# A minibinder on the helical face of a CopG family regulator

The surface this binder covers lies mostly along one helix near the target's N-terminus, where hydrophobic side chains are interspersed with polar and acidic ones. The target is a CopG family transcriptional regulator from Chloroflexota, possibly just one domain of it, and the 94-residue minibinder meets it with its second and third helices. All structures and outcomes here are computed predictions, not assay measurements.

Target: MAESGFAAIQRSQIEITIGELLLSSDYYMRESIVERLRHMIAHADPSLDISKLSEAAREELVEVGLLPEQ

Starting binder: SEIEELEELLEEIVAELPSPKHQALLRLSFENLIEAMRELERRPSREALHLVRQAKGFVGRRMNLIGVSQATRARRRRIVNRSLDRIEAEHLPA

Backbone model:
Amino acid sequence: MAESGFAAIQRSQIEITIGELLLSSDYYMRESIVERLRHMIAHADPSLDISKLSEAAREELVEVGLLPEQ
Amino acid sequence: SEIEELEELLEEIVAELPSPKHQALLRLSFENLIEAMRELERRPSREALHLVRQAKGFVGRRMNLIGVSQATRARRRRIVNRSLDRIEAEHLPA
């Protein structure tokens, strides 16, 4: 299934949110951002292509438990 | 159009930012907002409306972090809200 334009926009928003996570050192702030990411991923269009996220973004998702280890 | 107004606003803001990093961060969030607004115009839906509202939030947080003036932030809000209100009224009745 090819990634839709809608899904690509969602993926960009996930990328932006991960950028916010990478800049945060506060435990409660980080947990809040992780919960936002979990919700965004869970409600993402099925055509969203995770492999198109940056490598840094995918690594951070693995680190916080939102993506299985590769 | 509202998208053209946002493109003009972005260029006005980045012209005044001294940091290329701040410029790049703001461009990324504005591009996401503009693409979300294009999707909403192409295929009006509650999901696309939510996508635009999320994008608006990202831009707002970036503007706050960078220290963009309240007047400029208000201008962005008016442009986006005008588009959202029109599309919701015309295409997404309650």
């Amino acid at each position: 299934m090819a990634e839709s334009g809608f899904a690509a926009i969602q993926r960009s928003q996930i990328e932006i949110t991960i950028g916010e996570l990478l800049l945060s050192s506060d435990y409660y702030m980080r947990e809040s951002i992780v919960e936002r990411l979990r919700h965004m991923i869970a409600h993402a269009d099925p055509s969203l292509d995770i492999s198109k996220l940056s490598e840094a973004a995918r690594e951070e998702l693995v680190e916080v438990g939102l993506l299985p280890e590769q | 159009s509202e998208i053209e107004e946002l493109e003009e606003l972005l260029e006005e803001i980045v012209a005044e930012l001294p940091s290329p990093k701040h410029q790049a961060l703001l461009r990324l969030s504005f591009e996401n907002l503009i693409e979300a607004m294009r999707e909403l115009e192409r295929r009006p839906s509650r999901e696309a409306l939510h996508l635009v509202r999320q994008a608006k939030g990202f831009v707002g947080r970036r503007m706050n972090l960078i220290g963009v003036s309240q007047a400029t932030r208000a201008r962005r809000r008016r442009i986006v809200n005008r588009s959202l209100d029109r599309i919701e009224a015309e295409h997404l009745p309650a």

Each design makes one or two swaps in the binder and is compared with the parent, the best design up to that point.

## Along the target helix, from Phe6 to Glu20

If glutamate 35 to alanine and leucine 51 to glutamine go ahead, the parent is predicted to remain by far the better binder. In the parent, Glu35 rests against target Ile9, while Leu51, on the third helix, packs against target Phe6, Ile9, Gln10 and Gln13. The new design has no reliable pose. Both swaps take hydrocarbon away from target Ile9, which may explain the loss, but their effects cannot be separated here.

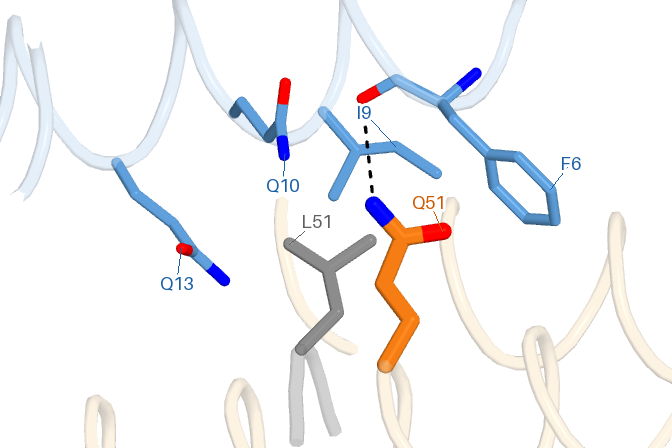
Leucine 51 to glutamine beside target Phe6, Ile9, Gln10 and Gln13, with the old side chain gray, the new one orange and target residues blue. The close-ups each come from a single predicted structure, whose polar contacts are dashed; a bond that most other predictions lack is treated as absent in the text.

Provided arginine 62 to glutamine is present, the binder's modelled hold tightens greatly. Arg62, on the third helix, only grazes target Ile16, whereas Gln62 hydrogen-bonds to target Glu20. On the second helix, Lys21 now reaches target Leu23 and Leu25 reaches target Gly19 and Glu20, although some contacts toward the opposite end lapse. Arginine might seem the natural partner for a glutamate, but the shorter, neutral amide apparently fits this space better. This design becomes the parent.

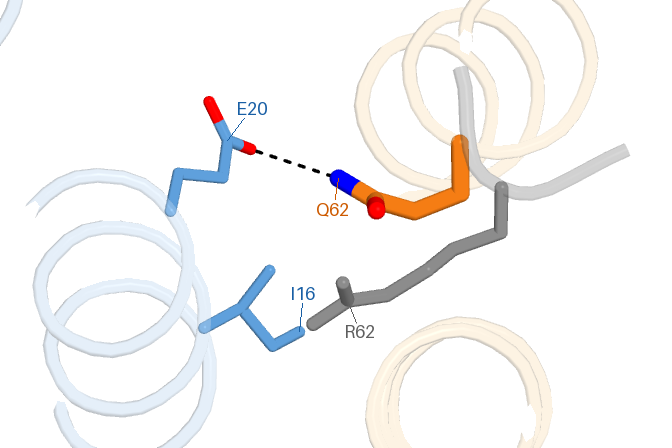
Arginine 62 to glutamine, with target Ile16 and Glu20.

Leucine 51 to arginine, together with phenylalanine 58 to arginine, sharply weakens predicted binding. In this parent, Leu51 covers target Phe6 and Ile9, and Phe58 lies against target Gln13, Ile16 and Met40. With both replaced, no dependable pose emerges. Placing charges against two largely hydrophobic patches probably costs hydration with little in return.

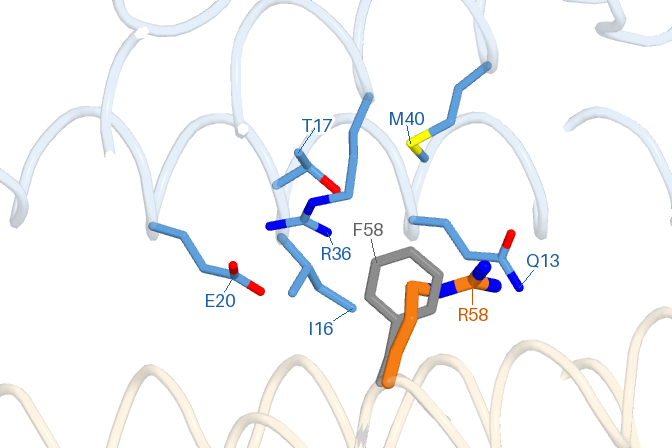
Phenylalanine 58 to arginine, laid onto the earlier design's pose, with target Gln13, Ile16, Glu20 and Met40 among the residues drawn.

If phenylalanine 58 to arginine is engineered in alone, the target is expected to find the binder a much looser partner. Arg58 still touches target Ile16 and reaches Glu20, but gives up Gln13 and Met40. A nearby acid does not rescue it, which suggests that the position needs the ring's broad, nonpolar face.

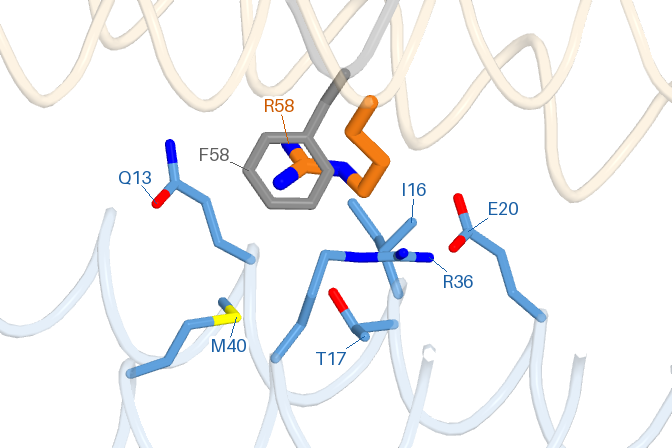
Phenylalanine 58 to arginine near target Gln13, Ile16, Glu20, Arg36 and Met40.

## The second helix and its neighbours

Grafting leucine 28 to phenylalanine and glutamate 35 to lysine onto the parent greatly loosens its predicted grip. The original side chains, both on the second helix, pack on target Ile16 and Ile9 respectively. The model cannot place the new design with confidence, so crowding by the ring and reversal of the charge remain untested explanations.

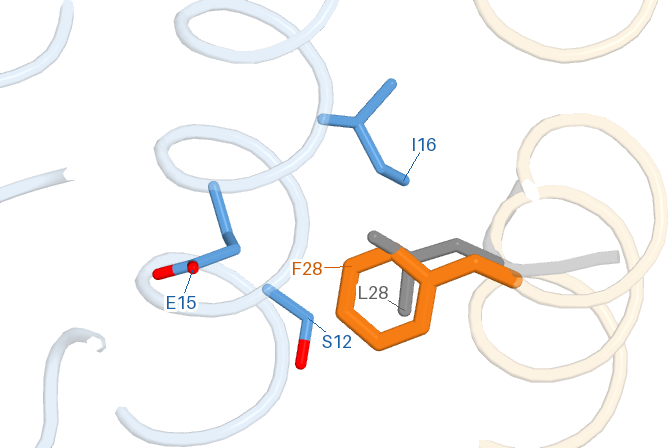
Leucine 28 to phenylalanine beside target Ser12, Glu15 and Ile16.

For leucine 25 to serine with glutamate 47 to valine, the computed outcome is strongly negative for binding. Leu25 lies across target Gly19, Glu20 and Leu23, and Glu47 touches target Phe6 at the other end of the interface. The new pose is too uncertain to read. A small, polar serine could hardly cover what leucine does, though the valine may also contribute.

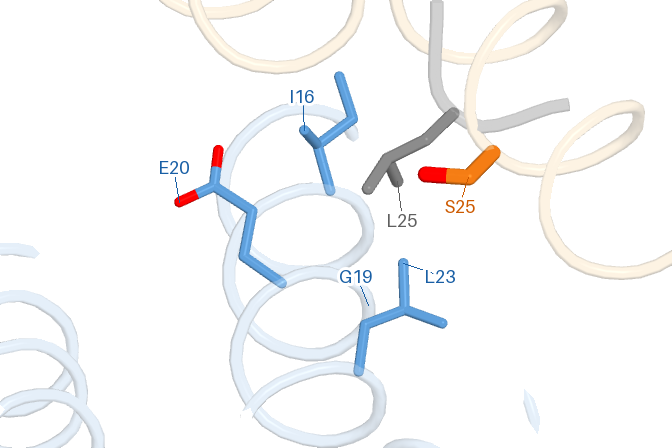
Leucine 25 to serine, with target Ile16, Gly19, Glu20 and Leu23.

If asparagine 32 to glutamate and leucine 51 to arginine go ahead, the parent is expected to be much the stronger binder. Asn32 hydrogen-bonds to the backbone of target Ile9 and to Gln13, and packs on Ser12 and Ile16. Glutamate cannot donate hydrogen bonds as an amide does, and Arg51 again brings charge to target Phe6 and Ile9. With no trustworthy pose, neither swap can be singled out.

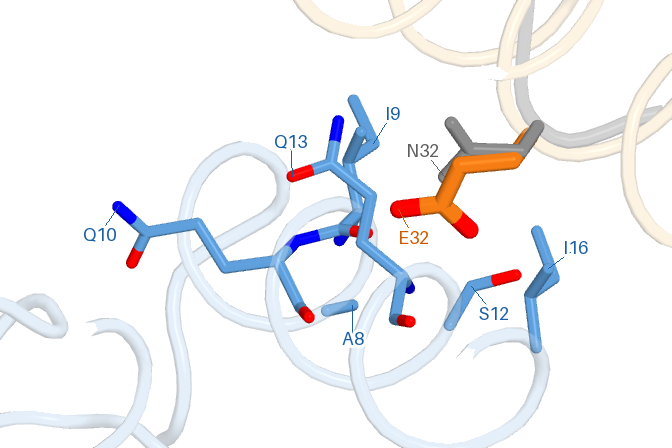
Asparagine 32 to glutamate, laid onto the earlier design's pose, near target Ile9, Ser12, Gln13 and Ile16.

Provided lysine 21 to leucine and phenylalanine 58 to threonine are present, the predicted hold loosens. Leu21 makes no lasting target contact where lysine touched Leu23, and Thr58 only brushes target Gln13, Ile16, Thr17 and Glu20. Binder Leu25 also slips off target Gly19 and Glu20. Threonine seems too small to stand in for the ring, although this design does not isolate it.

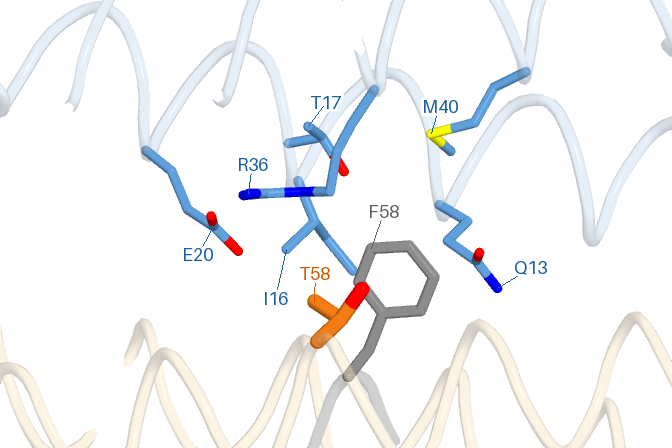
Phenylalanine 58 to threonine near target Gln13, Ile16, Thr17 and Glu20.

## Around the target's Phe6 and Ile9

Glutamate 47 to alanine leaves predicted binding essentially unchanged. Alanine packs on target Phe6 just as glutamate does, so the contact probably needs only the part of the side chain nearest the backbone. The parent is kept.

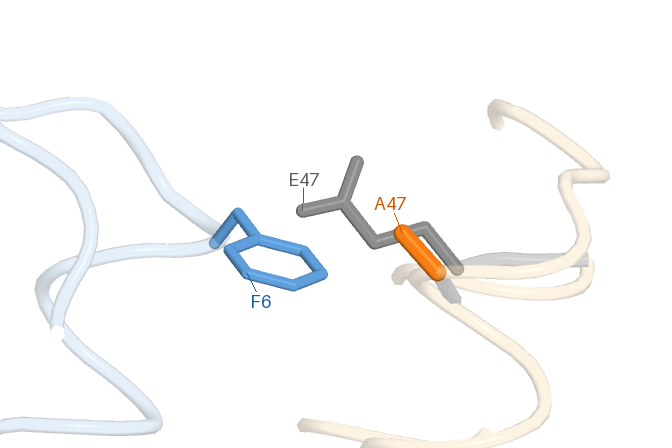
Glutamate 47 to alanine beside target Phe6.

If glutamate 35 to aspartate and alanine 48 to leucine are engineered in, the target is predicted to find the binder a tighter partner. The shortened Asp35 draws back from target Ile9, while Leu48 packs on target Phe6, which alanine scarcely reached. Extra hydrophobic cover for that ring is a plausible source of the gain, but the swaps are only seen together. Both pass into the new parent.

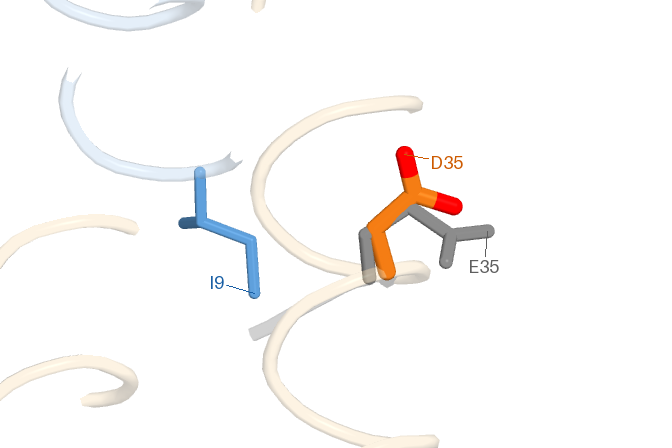
Glutamate 35 to aspartate beside target Ile9.

## The target helix's middle and flanks

Grafting asparagine 32 to glutamate and glutamine 54 to arginine onto this parent severely loosens its modelled grip. Asn32 hydrogen-bonds to target Gln13 and the Ile9 backbone, while Gln54 lightly touches Gln13 from the third helix. Two charges now replace neutral amides around the same target residue. That may be the trouble, but there is no convincing pose to confirm it.

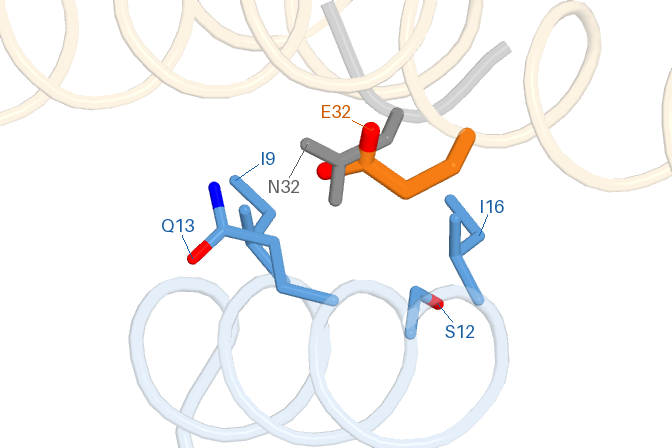
Asparagine 32 to glutamate among target Ile9, Ser12, Gln13 and Ile16.

For leucine 51 to glutamine alone, the computed outcome is heavily negative for binding. Gln51 keeps target Phe6 but loses Ile9. Binder Ala36 also leaves Ile9, and Asn32 stops packing on target Ser12 and Ile16. Glutamine is close to leucine in size, so its polarity is the likely problem, with effects that spread to the neighbouring helix.

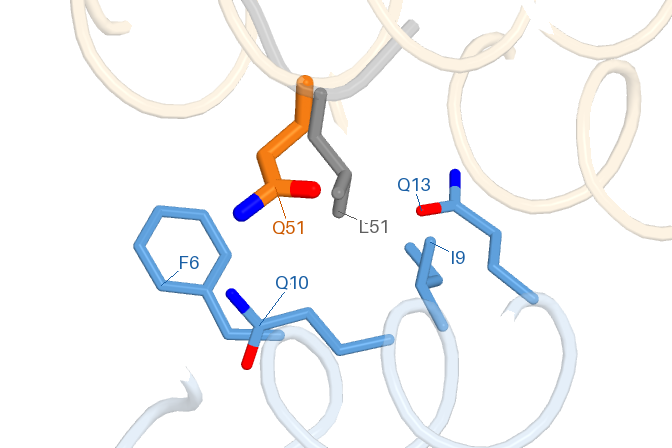
Leucine 51 to glutamine, with target Phe6, Ile9, Gln10 and Gln13.

If leucine 28 to glutamate and glutamate 39 to alanine go ahead, the parent is predicted to bind far better than the new design. Leu28 packs on target Glu15 and Ile16, but Glu28 keeps only Ile16, perhaps avoiding the other acid. Ala39 hardly reaches target Ile9, on which glutamate packed, and binder Leu25 loses target Glu20 and Leu23. Packing thins along the second helix, and either swap could be responsible.

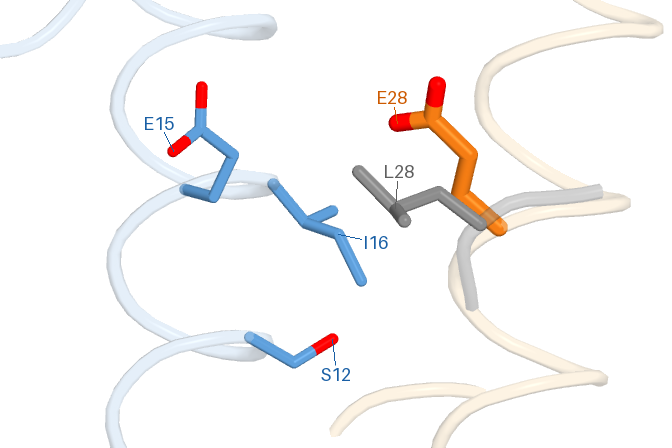
Leucine 28 to glutamate beside target Ser12, Glu15 and Ile16.

Provided lysine 21 to glutamate and leucine 51 to glutamine are present, the expected hold becomes much looser. Glu21 still touches target Leu23, and this time Gln51 touches both target Phe6 and Ile9. Yet binder Asn32 again loses its packing on target Ser12 and Ile16. Since Gln51 alone causes a large drop, it could account for this one: touching a hydrophobic patch need not mean suiting it.

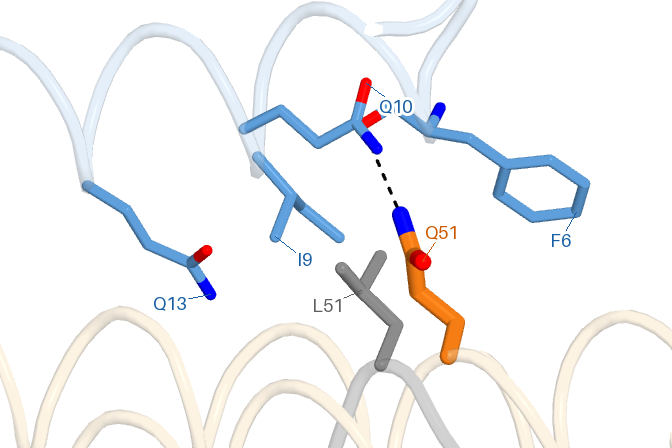
Leucine 51 to glutamine against target Phe6 and Ile9, with Gln10 and Gln13 nearby.

Glutamate 47 to aspartate leaves modelled binding about where it was. The shorter acid only skims target Phe6, so this contact appears to contribute little. The parent stays.

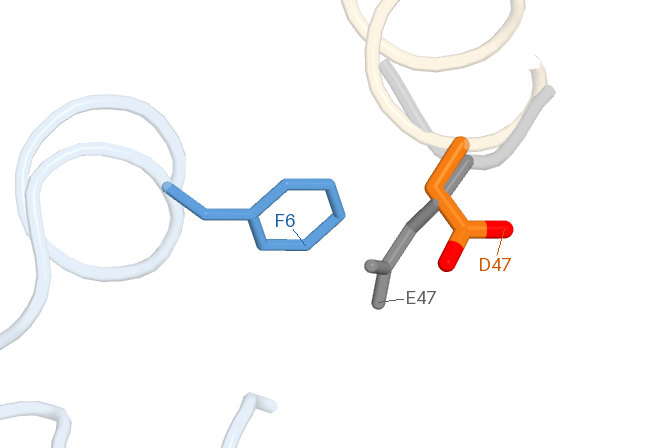
Glutamate 47 to aspartate beside target Phe6.

If leucine 51 to tyrosine is engineered in, the target is predicted to find the binder a far looser partner. Leucine's packing on target Phe6 and Ile9 gives way to an unresolved pose. Tyrosine is bulkier and carries a hydroxyl, so, like the other replacements here, it probably suits a compact nonpolar site poorly.

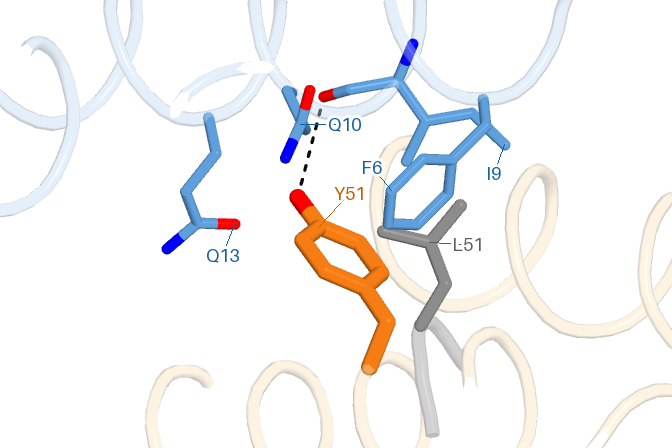
Leucine 51 to tyrosine, with target Phe6, Ile9, Gln10 and Gln13.

Grafting asparagine 32 to glutamate and glutamate 47 to arginine onto the parent improves its predicted grip. Glu32 gives up the hydrogen bonds to target Ile9 and Gln13, makes one to Ser12, and packs on Ser12, Glu15 and Ile16. Arg47 keeps the contact with target Phe6. Farther along, binder Lys21 hydrogen-bonds to the backbone of target Leu22, His22 meets target Leu23, and Leu25 trades target Gly19 and Glu20 for Leu22.

The contacts do not fully explain the gain, since Glu32 sits near the like charge of target Glu15, and neither swap can take sole credit. Glu32 also appears in two much poorer designs, so its effect may depend on its companions. Both swaps are kept.

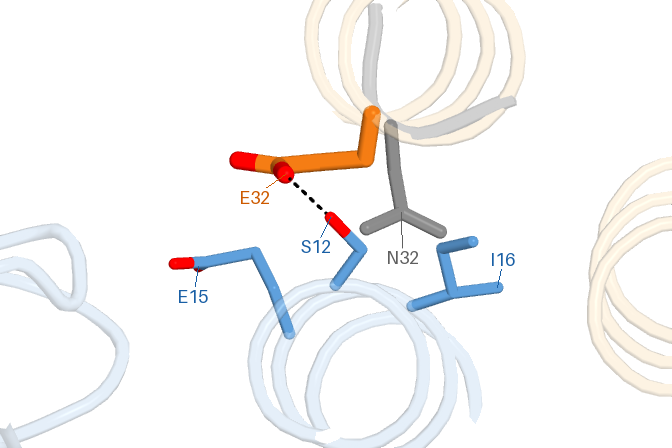
Asparagine 32 to glutamate, with the old binder laid onto the new pose, beside target Ser12, Glu15 and Ile16.

## The whole interface

This last design is the best overall, with a confidently modelled interface and far better predicted binding than the start. It carries Glu32, Asp35, Arg47, Leu48 and Gln62.

Final binder: SEIEELEELLEEIVAELPSPKHQALLRLSFEELIDAMRELERRPSRRLLHLVRQAKGFVGRQMNLIGVSQATRARRRRIVNRSLDRIEAEHLPA

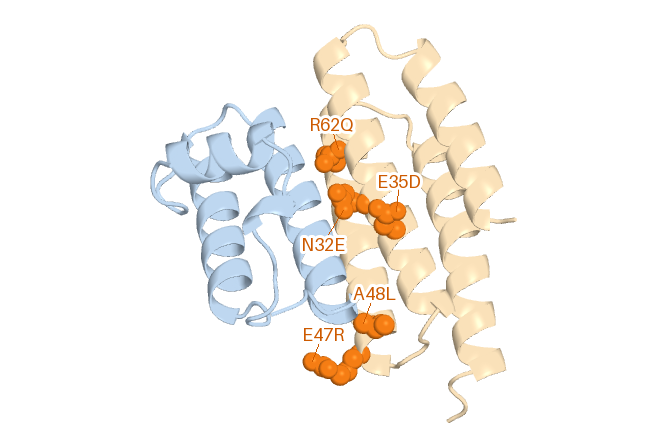
The final complex, with the target pale blue, the binder pale orange and side chains that differ from the start as orange spheres.

The predictions favor hydrophobic cover along the target helix. Over target Phe6 and Ile9 they favor leucine at binder position 51, with Leu48 alongside. Against target Gln13 and Ile16 they favor Phe58. Near target Glu20 they prefer glutamine to arginine at 62; in the final model it hydrogen-bonds to the Ile16 backbone and packs on Gly19, Glu20 and Leu23. Binder Leu25 and Leu28 look worth keeping, though each is changed only in paired swaps.

Binder position 47 tolerates varied side chains, and position 32 can hydrogen-bond to the target as asparagine or, in the right setting, glutamate. The predictions argue most clearly against polar, charged or bulky replacements for Leu51, and against trading the Phe58 ring for a charged or small side chain.